The target is a 3-keto-disaccharide hydrolase domain-containing protein from unclassified Planctomycetota.

Target sequence: MPKDFSNQLTGKGSLGEWEVIKDDTAPSIPNVIAQTSQEYFGYHFSMAVNEKEIYDDFELAVKFKGVKGREDQGGGPVWRYQDADNYYIARANPLENNFRVYKVVNGNRLQMDSARLNVNGNEWHTIKIIARKVQIQCFYDGQPCLDVSDGTFQKGKIGLWTKADAVTYFDDLEVRPIE

Starting minibinder sequence: GKIEFKLSPREKGVFSDLFDQLSFVAMLFEEMEEKEPTEEDLKKFKNAVKYIKKLIKKFGEEPLKEYLKEYEDEEDHKEFLKFLDENGVVNVFN

In silico complex, binder last:
């Protein structure tokens, strides 16, 4: 587990394998946070959740590389995390060529919006979230893609998220509170 | 995990949410067989079933039929299908 992160799971099966590893392609060489487990059973979302701080309104950014996975690829940030069954996520998916924002409410992942766009696996991309009260704006590689309004969660922790057997590297997780 | 259909990226994007909702409902159903369901459990189940129906209405039932044929445990499959049928999700099998 990366320092100050807890290992969390929505659904069934074993916890993911979250590690700090070296990758010579990293945006901030050499270290990345990686989810490397491909073991899953059914409904399975793996998370690394930062336990240090709670945020309400913010800019949140992370870089990711979708390394592999047959059932799923890619991932993205978690925000306003209450517990493993209640949080927001945005994720980009190389197998589906989409970028989506979801909420997980009482364990159930519900899509709030979707954009079709090319998501290249095994390359680094940036997801940015701007959350201001109920407004949630999601950016992919600097492009504004999704803008939704939702009041389900107001504040919570931030983290990293993958689904099923997706092996995903993350770097440059940054959060800046908005006053 | 389930055997993947040979789907375009667009179709995978549509059907991945459907398969996730089916997996969520299957998980809830399994839990409710082991313990008395709470009012919250029933509400979660009903809301998920409603969302599944919406997805099927939008995109048709053929992918659901293929998903269900590939279920590995035949007894759990039959019980789950019966439950879905009773809730109006799967009532078009020939």
């Amino acid at each position: 587990m990366p320092k100050d992160f807890s290992n969390q799971l929505t659904g069934k099966g074993s916890l993911g394998e979250w590690e700090v590893i070296k990758d010579d392609t990293a945006p901030s060489i050499p270290n990345v946070i990686a989810q490397t487990s491909q073991e899953y059973f059914g409904y399975h979302f793996s998370m690394a959740v930062n336990e240090k701080e709670i945020y309400d309104d913010f800019e949140l950014a992370v870089k990711f590389k979708g390394v592999k996975g047959r059932e799923d690829q890619g991932g993205g940030p978690v925000w306003r995390y209450q517990d493993a069954d209640n949080y927001y996520i945005a994720r980009a998916n190389p197998l589906e060529n989409n970028f989506r924002v979801y909420k997980v409410v009482n364990g159930n992942r519900l899509q709030m919006d979707s954009a079709r766009l090319n998501v290249n696996g095994n390359e680094w991309h940036t997801i940015k979230i701007i959350a201001r009260k109920v407004q949630i704006q999601c950016f992919y590689d600097g492009q504004p893609c999704l803008d939704v309004s939702d009041g389900t969660f107001q504040k919570g922790k931030i983290g990293l998220w993958t689904k099923a057997d997706a092996v995903t590297y993350f770097d440059d997780l940054e959060v800046r509170p908005i006053e | 995990g389930k055997i993947e259909f040979k789907l375009s990226p667009r179709e995978k994007g549509v059907f991945s949410d459907l398969f996730d909702q089916l997996s969520f409902v299957a998980m809830l159903f399994e839990e409710m067989e082991e313990k008395e369901p709470t009012e919250e459990d029933l509400k979660k189940f009903k809301n998920a079933v409603k969302y599944i129906k919406k997805l099927i209405k939008k995109f048709g039932e053929e992918p659901l039929k293929e998903y269900l044929k590939e279920y590995e445990d035949e007894e759990d499959h039959k019980e789950f299908l019966k439950f879905l049928d009773e809730n109006g999700v799967v009532n078009v099998f020939n």

Every structure here is modelled, and every verdict on binding comes from a prediction of the interface rather than a measurement.

## Step 1

How does F24H/E40R/Y51R, spanning the binder's first and second helices, compare with the starting design?

It ranks worse. H24 keeps the phenylalanine's packing against target Y43, G107 and N108 and adds a hydrogen bond to the G107 backbone. Binder position 40 still only grazes target N106, while R51 settles against target L110. Binder S16 loses its hydrogen bond to target E96. The blame cannot be assigned to one mutation, and the starting design remains the current lead.

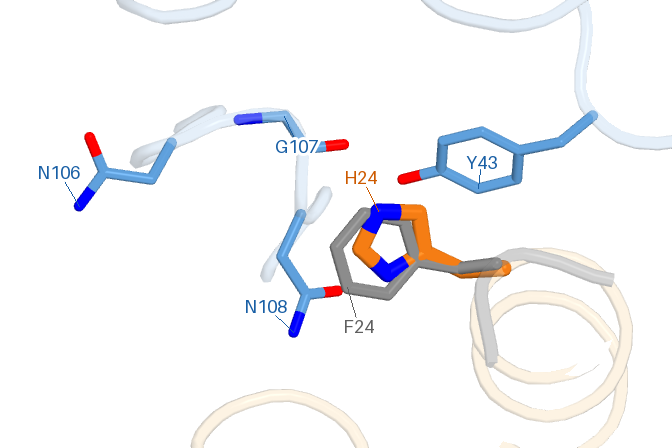
F24H beside target Y43, N106, G107 and N108, with the old side chain gray, the new one orange and target residues blue. Each close-up shows one of several predicted models, with close polar atoms joined by dashes; some don't hold up in repeat predictions, and the text doesn't count them.

## Step 2

What does K44P do in helix 2?

It is predicted to be deleterious. The lysine rests against target N106, whereas proline makes no lasting contact. Proline also lacks a backbone NH and may disturb the helix.

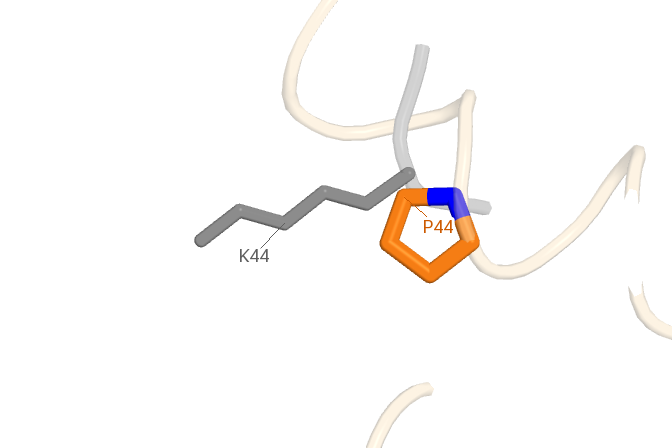
K44P, with the old binder laid onto the new pose and no target residue near enough to draw.

## Step 3

How does D17H in helix 1 fare?

It ranks far worse. The aspartate forms a salt bridge with target R100 and hydrogen bonds with Y102 and Q111, while histidine merely brushes target R109 and Q111. A small, negative side chain probably suits this arginine-lined site better than a mostly neutral ring.

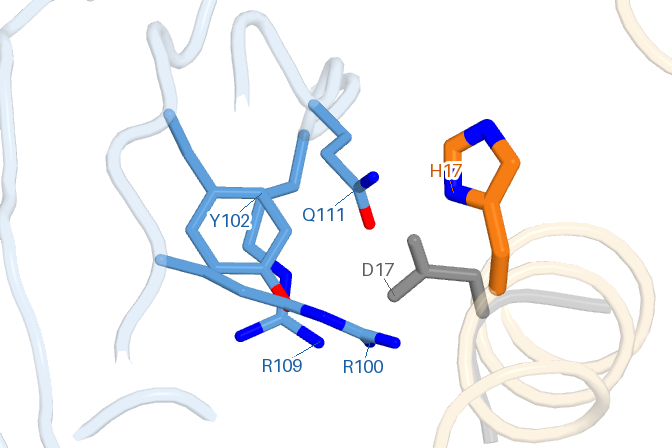
D17H with target R100, Y102, R109 and Q111.

## Step 4

What follows from S23G/F24K/K44R, across both helices?

The variant is far inferior by the score, and its placement on the target is unreliable. In the current lead, S23 and F24 both lie against target Y43, and K44 meets target N106. Glycine may loosen the helix and lysine gives up an aromatic face, but their effects cannot be separated.

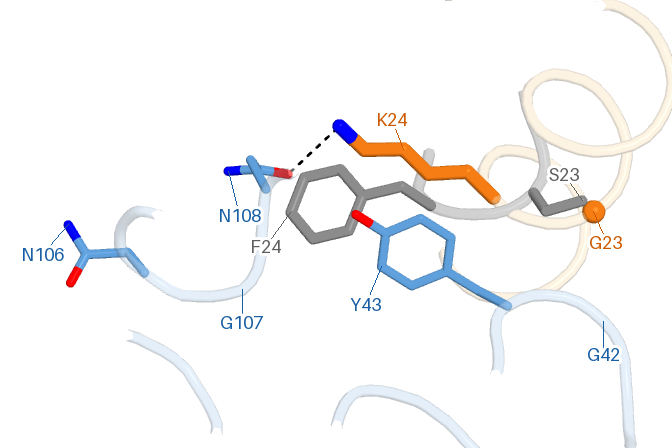
F24K and S23G with target G42, Y43, N106, G107 and N108.

## Step 5

And Q21I/M27I/E30D, all in helix 1?

This is computed to be strongly unfavorable, with no dependable binding mode. The original Q21 hydrogen-bonds to target N108 and the R109 backbone, M27 lies against target G11, K12 and Y43, and E30 pairs with target K12. Lost polar bonds and shorter reach could each contribute.

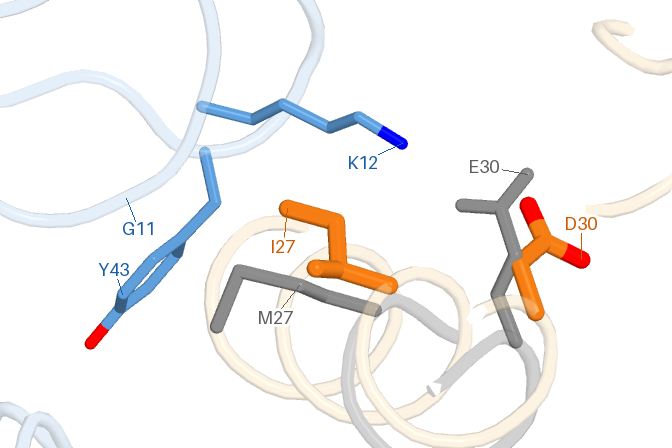
M27I and E30D with target G11, K12 and Y43.

## Step 6

What is the effect of F24M alone?

It ranks worse. Methionine touches the same target residues, Y43, G107 and N108, so the contacts do not explain the drop. A flat, rigid ring may fit this surface better than a flexible chain.

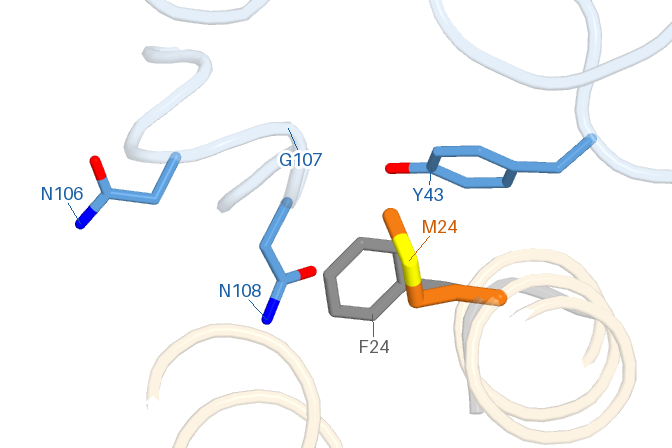
F24M with target Y43, N106, G107 and N108.

## Step 7

How does D20L in helix 1 compare with the current lead?

It is predicted to be highly deleterious, and the model cannot place the binder with confidence. The aspartate forms salt bridges with target R109 and K163. Leucine cannot, and would presumably leave those positive charges facing a hydrocarbon.

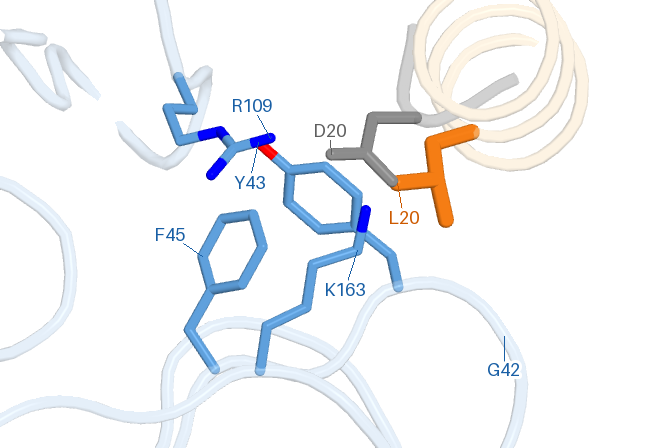
D20L laid onto the earlier design's pose, with target G42, Y43, F45, R109 and K163.

## Step 8

What comes of G1Q/P9H/M27E, in the opening loop and helix 1?

It ranks far worse. Binder position 1 loses a faint contact with target Y40, and position 9 moves from target E96 to L95. E27 still touches target K12 but leaves G11 and Y43. Binder D17 also loses its bonds to target R100 and Y102, so the damage may extend beyond the mutated sites.

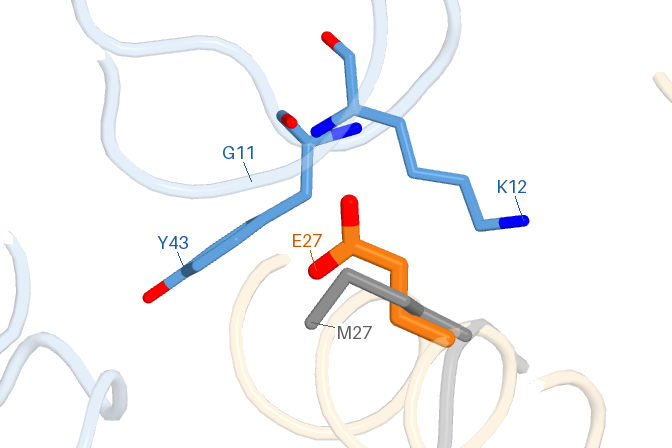
M27E with target G11, K12 and Y43.

## Step 9

Where does Q21L/S23I/K44Y, across both helices, land?

It is far inferior by the score, and no trustworthy pose emerges. Leucine cannot reproduce Q21's side-chain hydrogen bonding, and bulkier residues may crowd target Y43 and N106, where binder S23 and K44 sit. Any of these could be responsible.

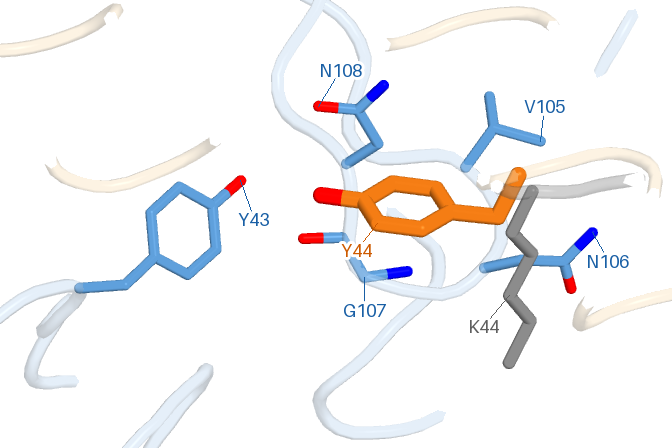
K44Y laid onto the earlier design's pose, with target Y43, V105, N106, G107 and N108.

## Step 10

What about Q21N in helix 1?

It is computed to be unfavorable. Asparagine keeps the hydrogen bond to target N108 but misses the R109 backbone, and binder D17 loses its bond to target Q111. The amide seems to work better with glutamine's extra length.

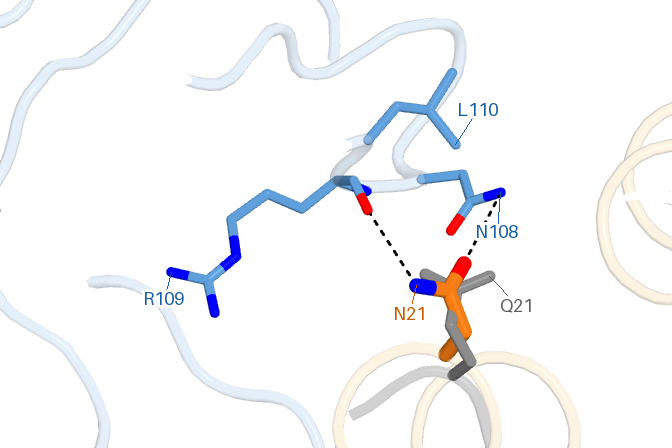
Q21N with target N108, R109 and L110.

## Step 11

How does F24I perform?

It ranks worse. Isoleucine retains target Y43 and N108 but no longer reaches G107. Binder D17 loses its salt bridge to target R100, although binder E31 gains one to target K12. Together with F24M, this suggests that hydrophobicity alone does not replace the ring.

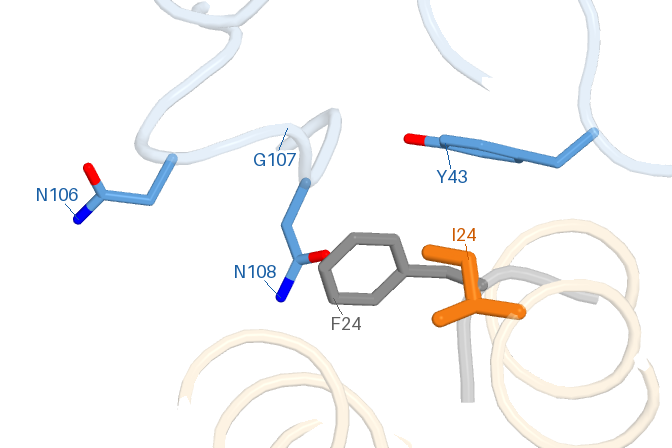
F24I with target Y43, N106, G107 and N108.

## Step 12

What does G13H do in the loop before helix 1?

It is predicted to be beneficial and becomes the current lead. Glycine's backbone hydrogen bond to target R100 disappears, and histidine only skims target E96 and R116. As the binder shifts, its K6 bonds to target Y40 and its K12 to the target R70 backbone. Binder R10 leaves the like-charged target R116, though binder D17 loses its salt bridge to target R100. The gain probably comes from the rearrangement more than from histidine's own contacts.

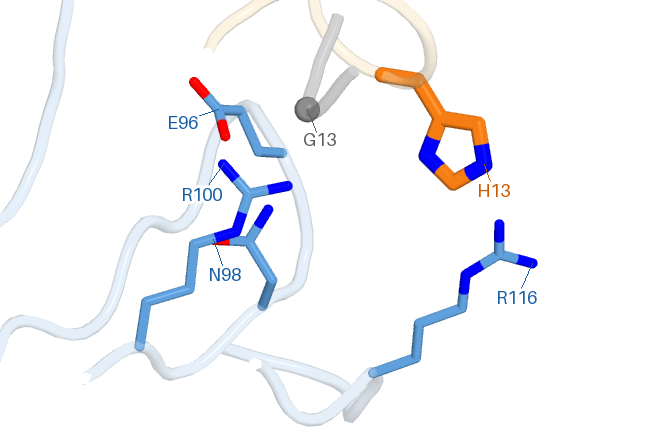
G13H with target E96, N98, R100 and R116.

## Step 13

How does M27E fare when added to the G13H design?

It is computed to be strongly unfavorable. Glutamate stays against target K12 and bonds to the G42 backbone, but abandons G11 and Y43. Binder S23 also loses target Y43, and binder F24 loses target G107. Despite the nearby lysine, this site appears to prefer nonpolar packing to a negative charge.

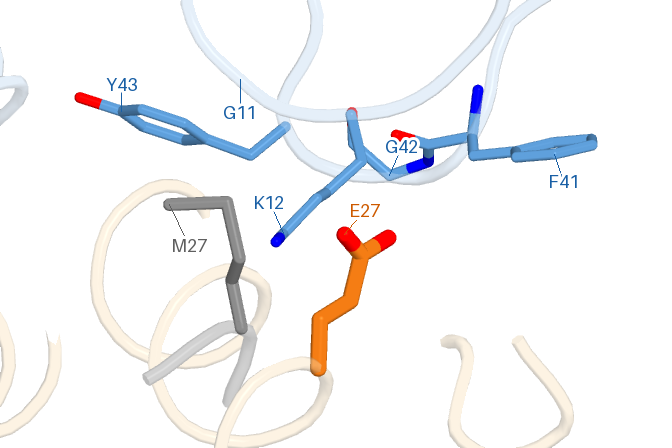
M27E with target G11, K12, F41, G42 and Y43.

## Step 14

What happens with E30Q in helix 1?

It ranks far worse. The salt bridge to target K12 gives way to glancing contacts with target K12 and F41. The pose moves, returning binder R10 to the vicinity of target R116. Since glutamine is nearly the same size as glutamate, the missing charge is the likely cause.

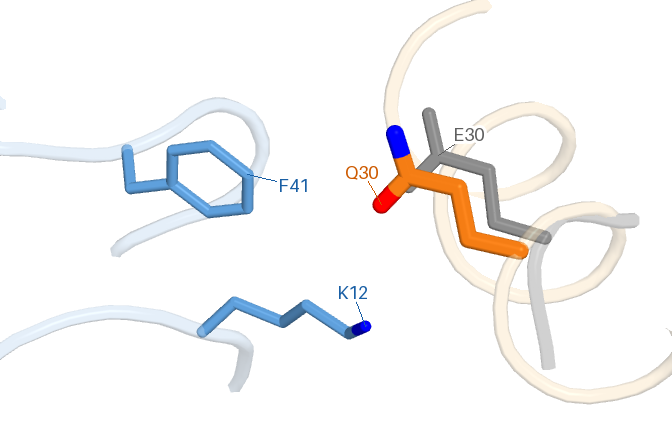
E30Q with target K12 and F41.

## Step 15

How does F15D/L42I/F59Y, in the loop and helix 2, compare?

It is far superior by the score and becomes the current lead, retaining G13H. None of the replaced residues has a stable target contact. Now D15 forms a salt bridge with target R100, despite lying near the negative E96, and Y59, with its added hydroxyl, hydrogen-bonds to target R100 and Q111. I42 stays off the interface. In the shifted pose, binder D17 lies against target R100 and binder R10 reaches target E71 and L95. The polar network around R100 plausibly explains the gain, but no mutation is tested alone.

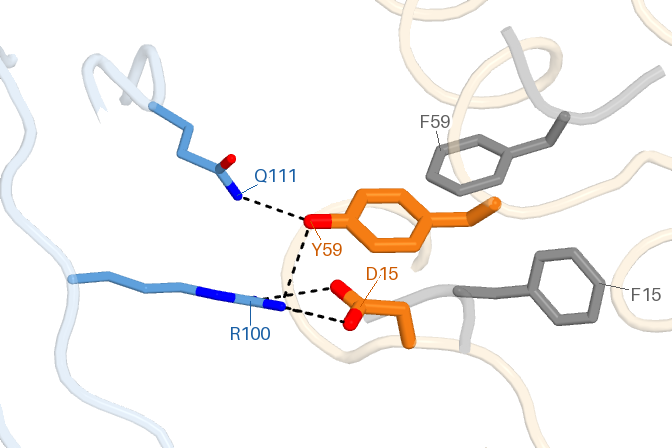
F59Y and F15D with target R100 and Q111.

## Step 16

What is the effect of R10A in the loop?

It is predicted to be neutral, and the current lead stands. Alanine gives up arginine's hydrogen bond to the target E71 backbone, its packing against L95 and its salt bridge with E96. Binder E11 gains a salt bridge to target R70, which may compensate, or these loop contacts may simply count for little.

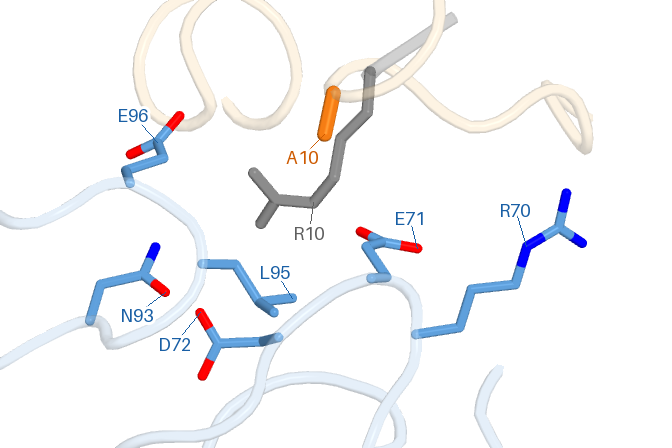
R10A with target R70, E71, D72, N93, L95 and E96.

## Step 17

And S8V, in the same loop?

It ranks worse. Serine has no persistent target contact, while V8 makes a backbone hydrogen bond to target E71 and binder R10 loses its own bond to that residue. Binder H13 also gains a bond to target E96. These exchanges do not clearly account for the decline.

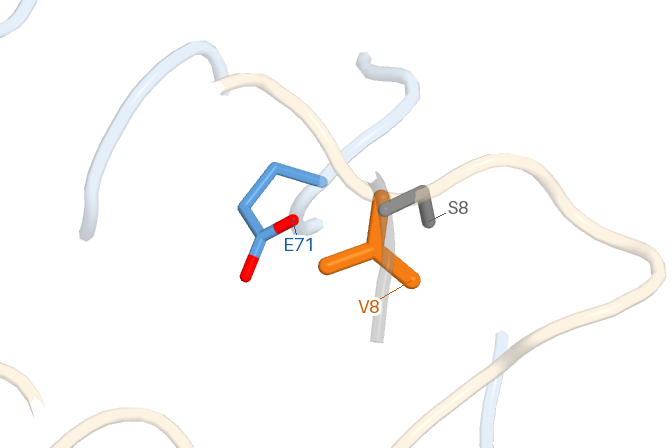
S8V with target E71.

## The overall best design

The design from step 15, carrying G13H/F15D/L42I/F59Y, ranks far better than the start and has a confidently predicted interface.

Final sequence: GKIEFKLSPREKHVDSDLFDQLSFVAMLFEEMEEKEPTEEDIKKFKNAVKYIKKLIKKYGEEPLKEYLKEYEDEEDHKEFLKFLDENGVVNVFN

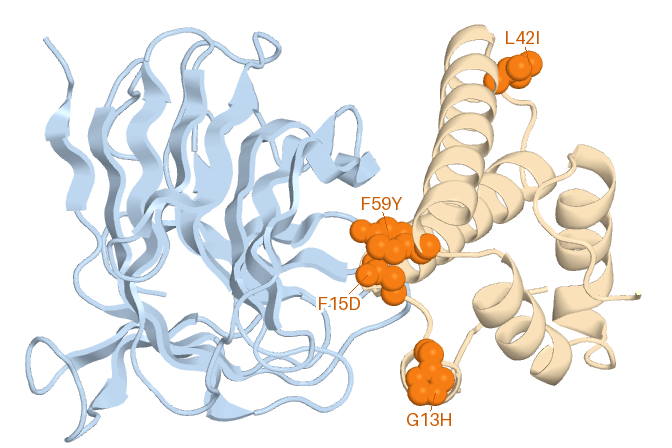
The final complex, with the target pale blue, the binder pale orange and side chains that differ from the start as orange spheres.

## What the target wants

The predictions favor acidic binder residues facing the target's positive charges: D17 at R100 and R109, D20 at R109 and K163, and E30 at K12. Replacing any of these alone, with the residues tried, carries a large predicted cost. Binder D15 and Y59 extend the network around target R100 and Q111, though their benefit is seen only together and alongside L42I.

Around target Y43, the predictions favor an aromatic ring at binder position 24 and a long nonpolar side chain at 27. They also prefer glutamine at binder position 21, by target N108, and lysine over proline at 44, by target N106. In the binder's loop, histidine outranks glycine at 13, while R10 appears dispensable.

The changes to avoid are removing the acidic anchors, putting glutamate at 27, shortening Q21, swapping F24 for an aliphatic residue and placing valine at 8. A new hydrogen bond alone does not ensure a better prediction, especially when established packing is lost.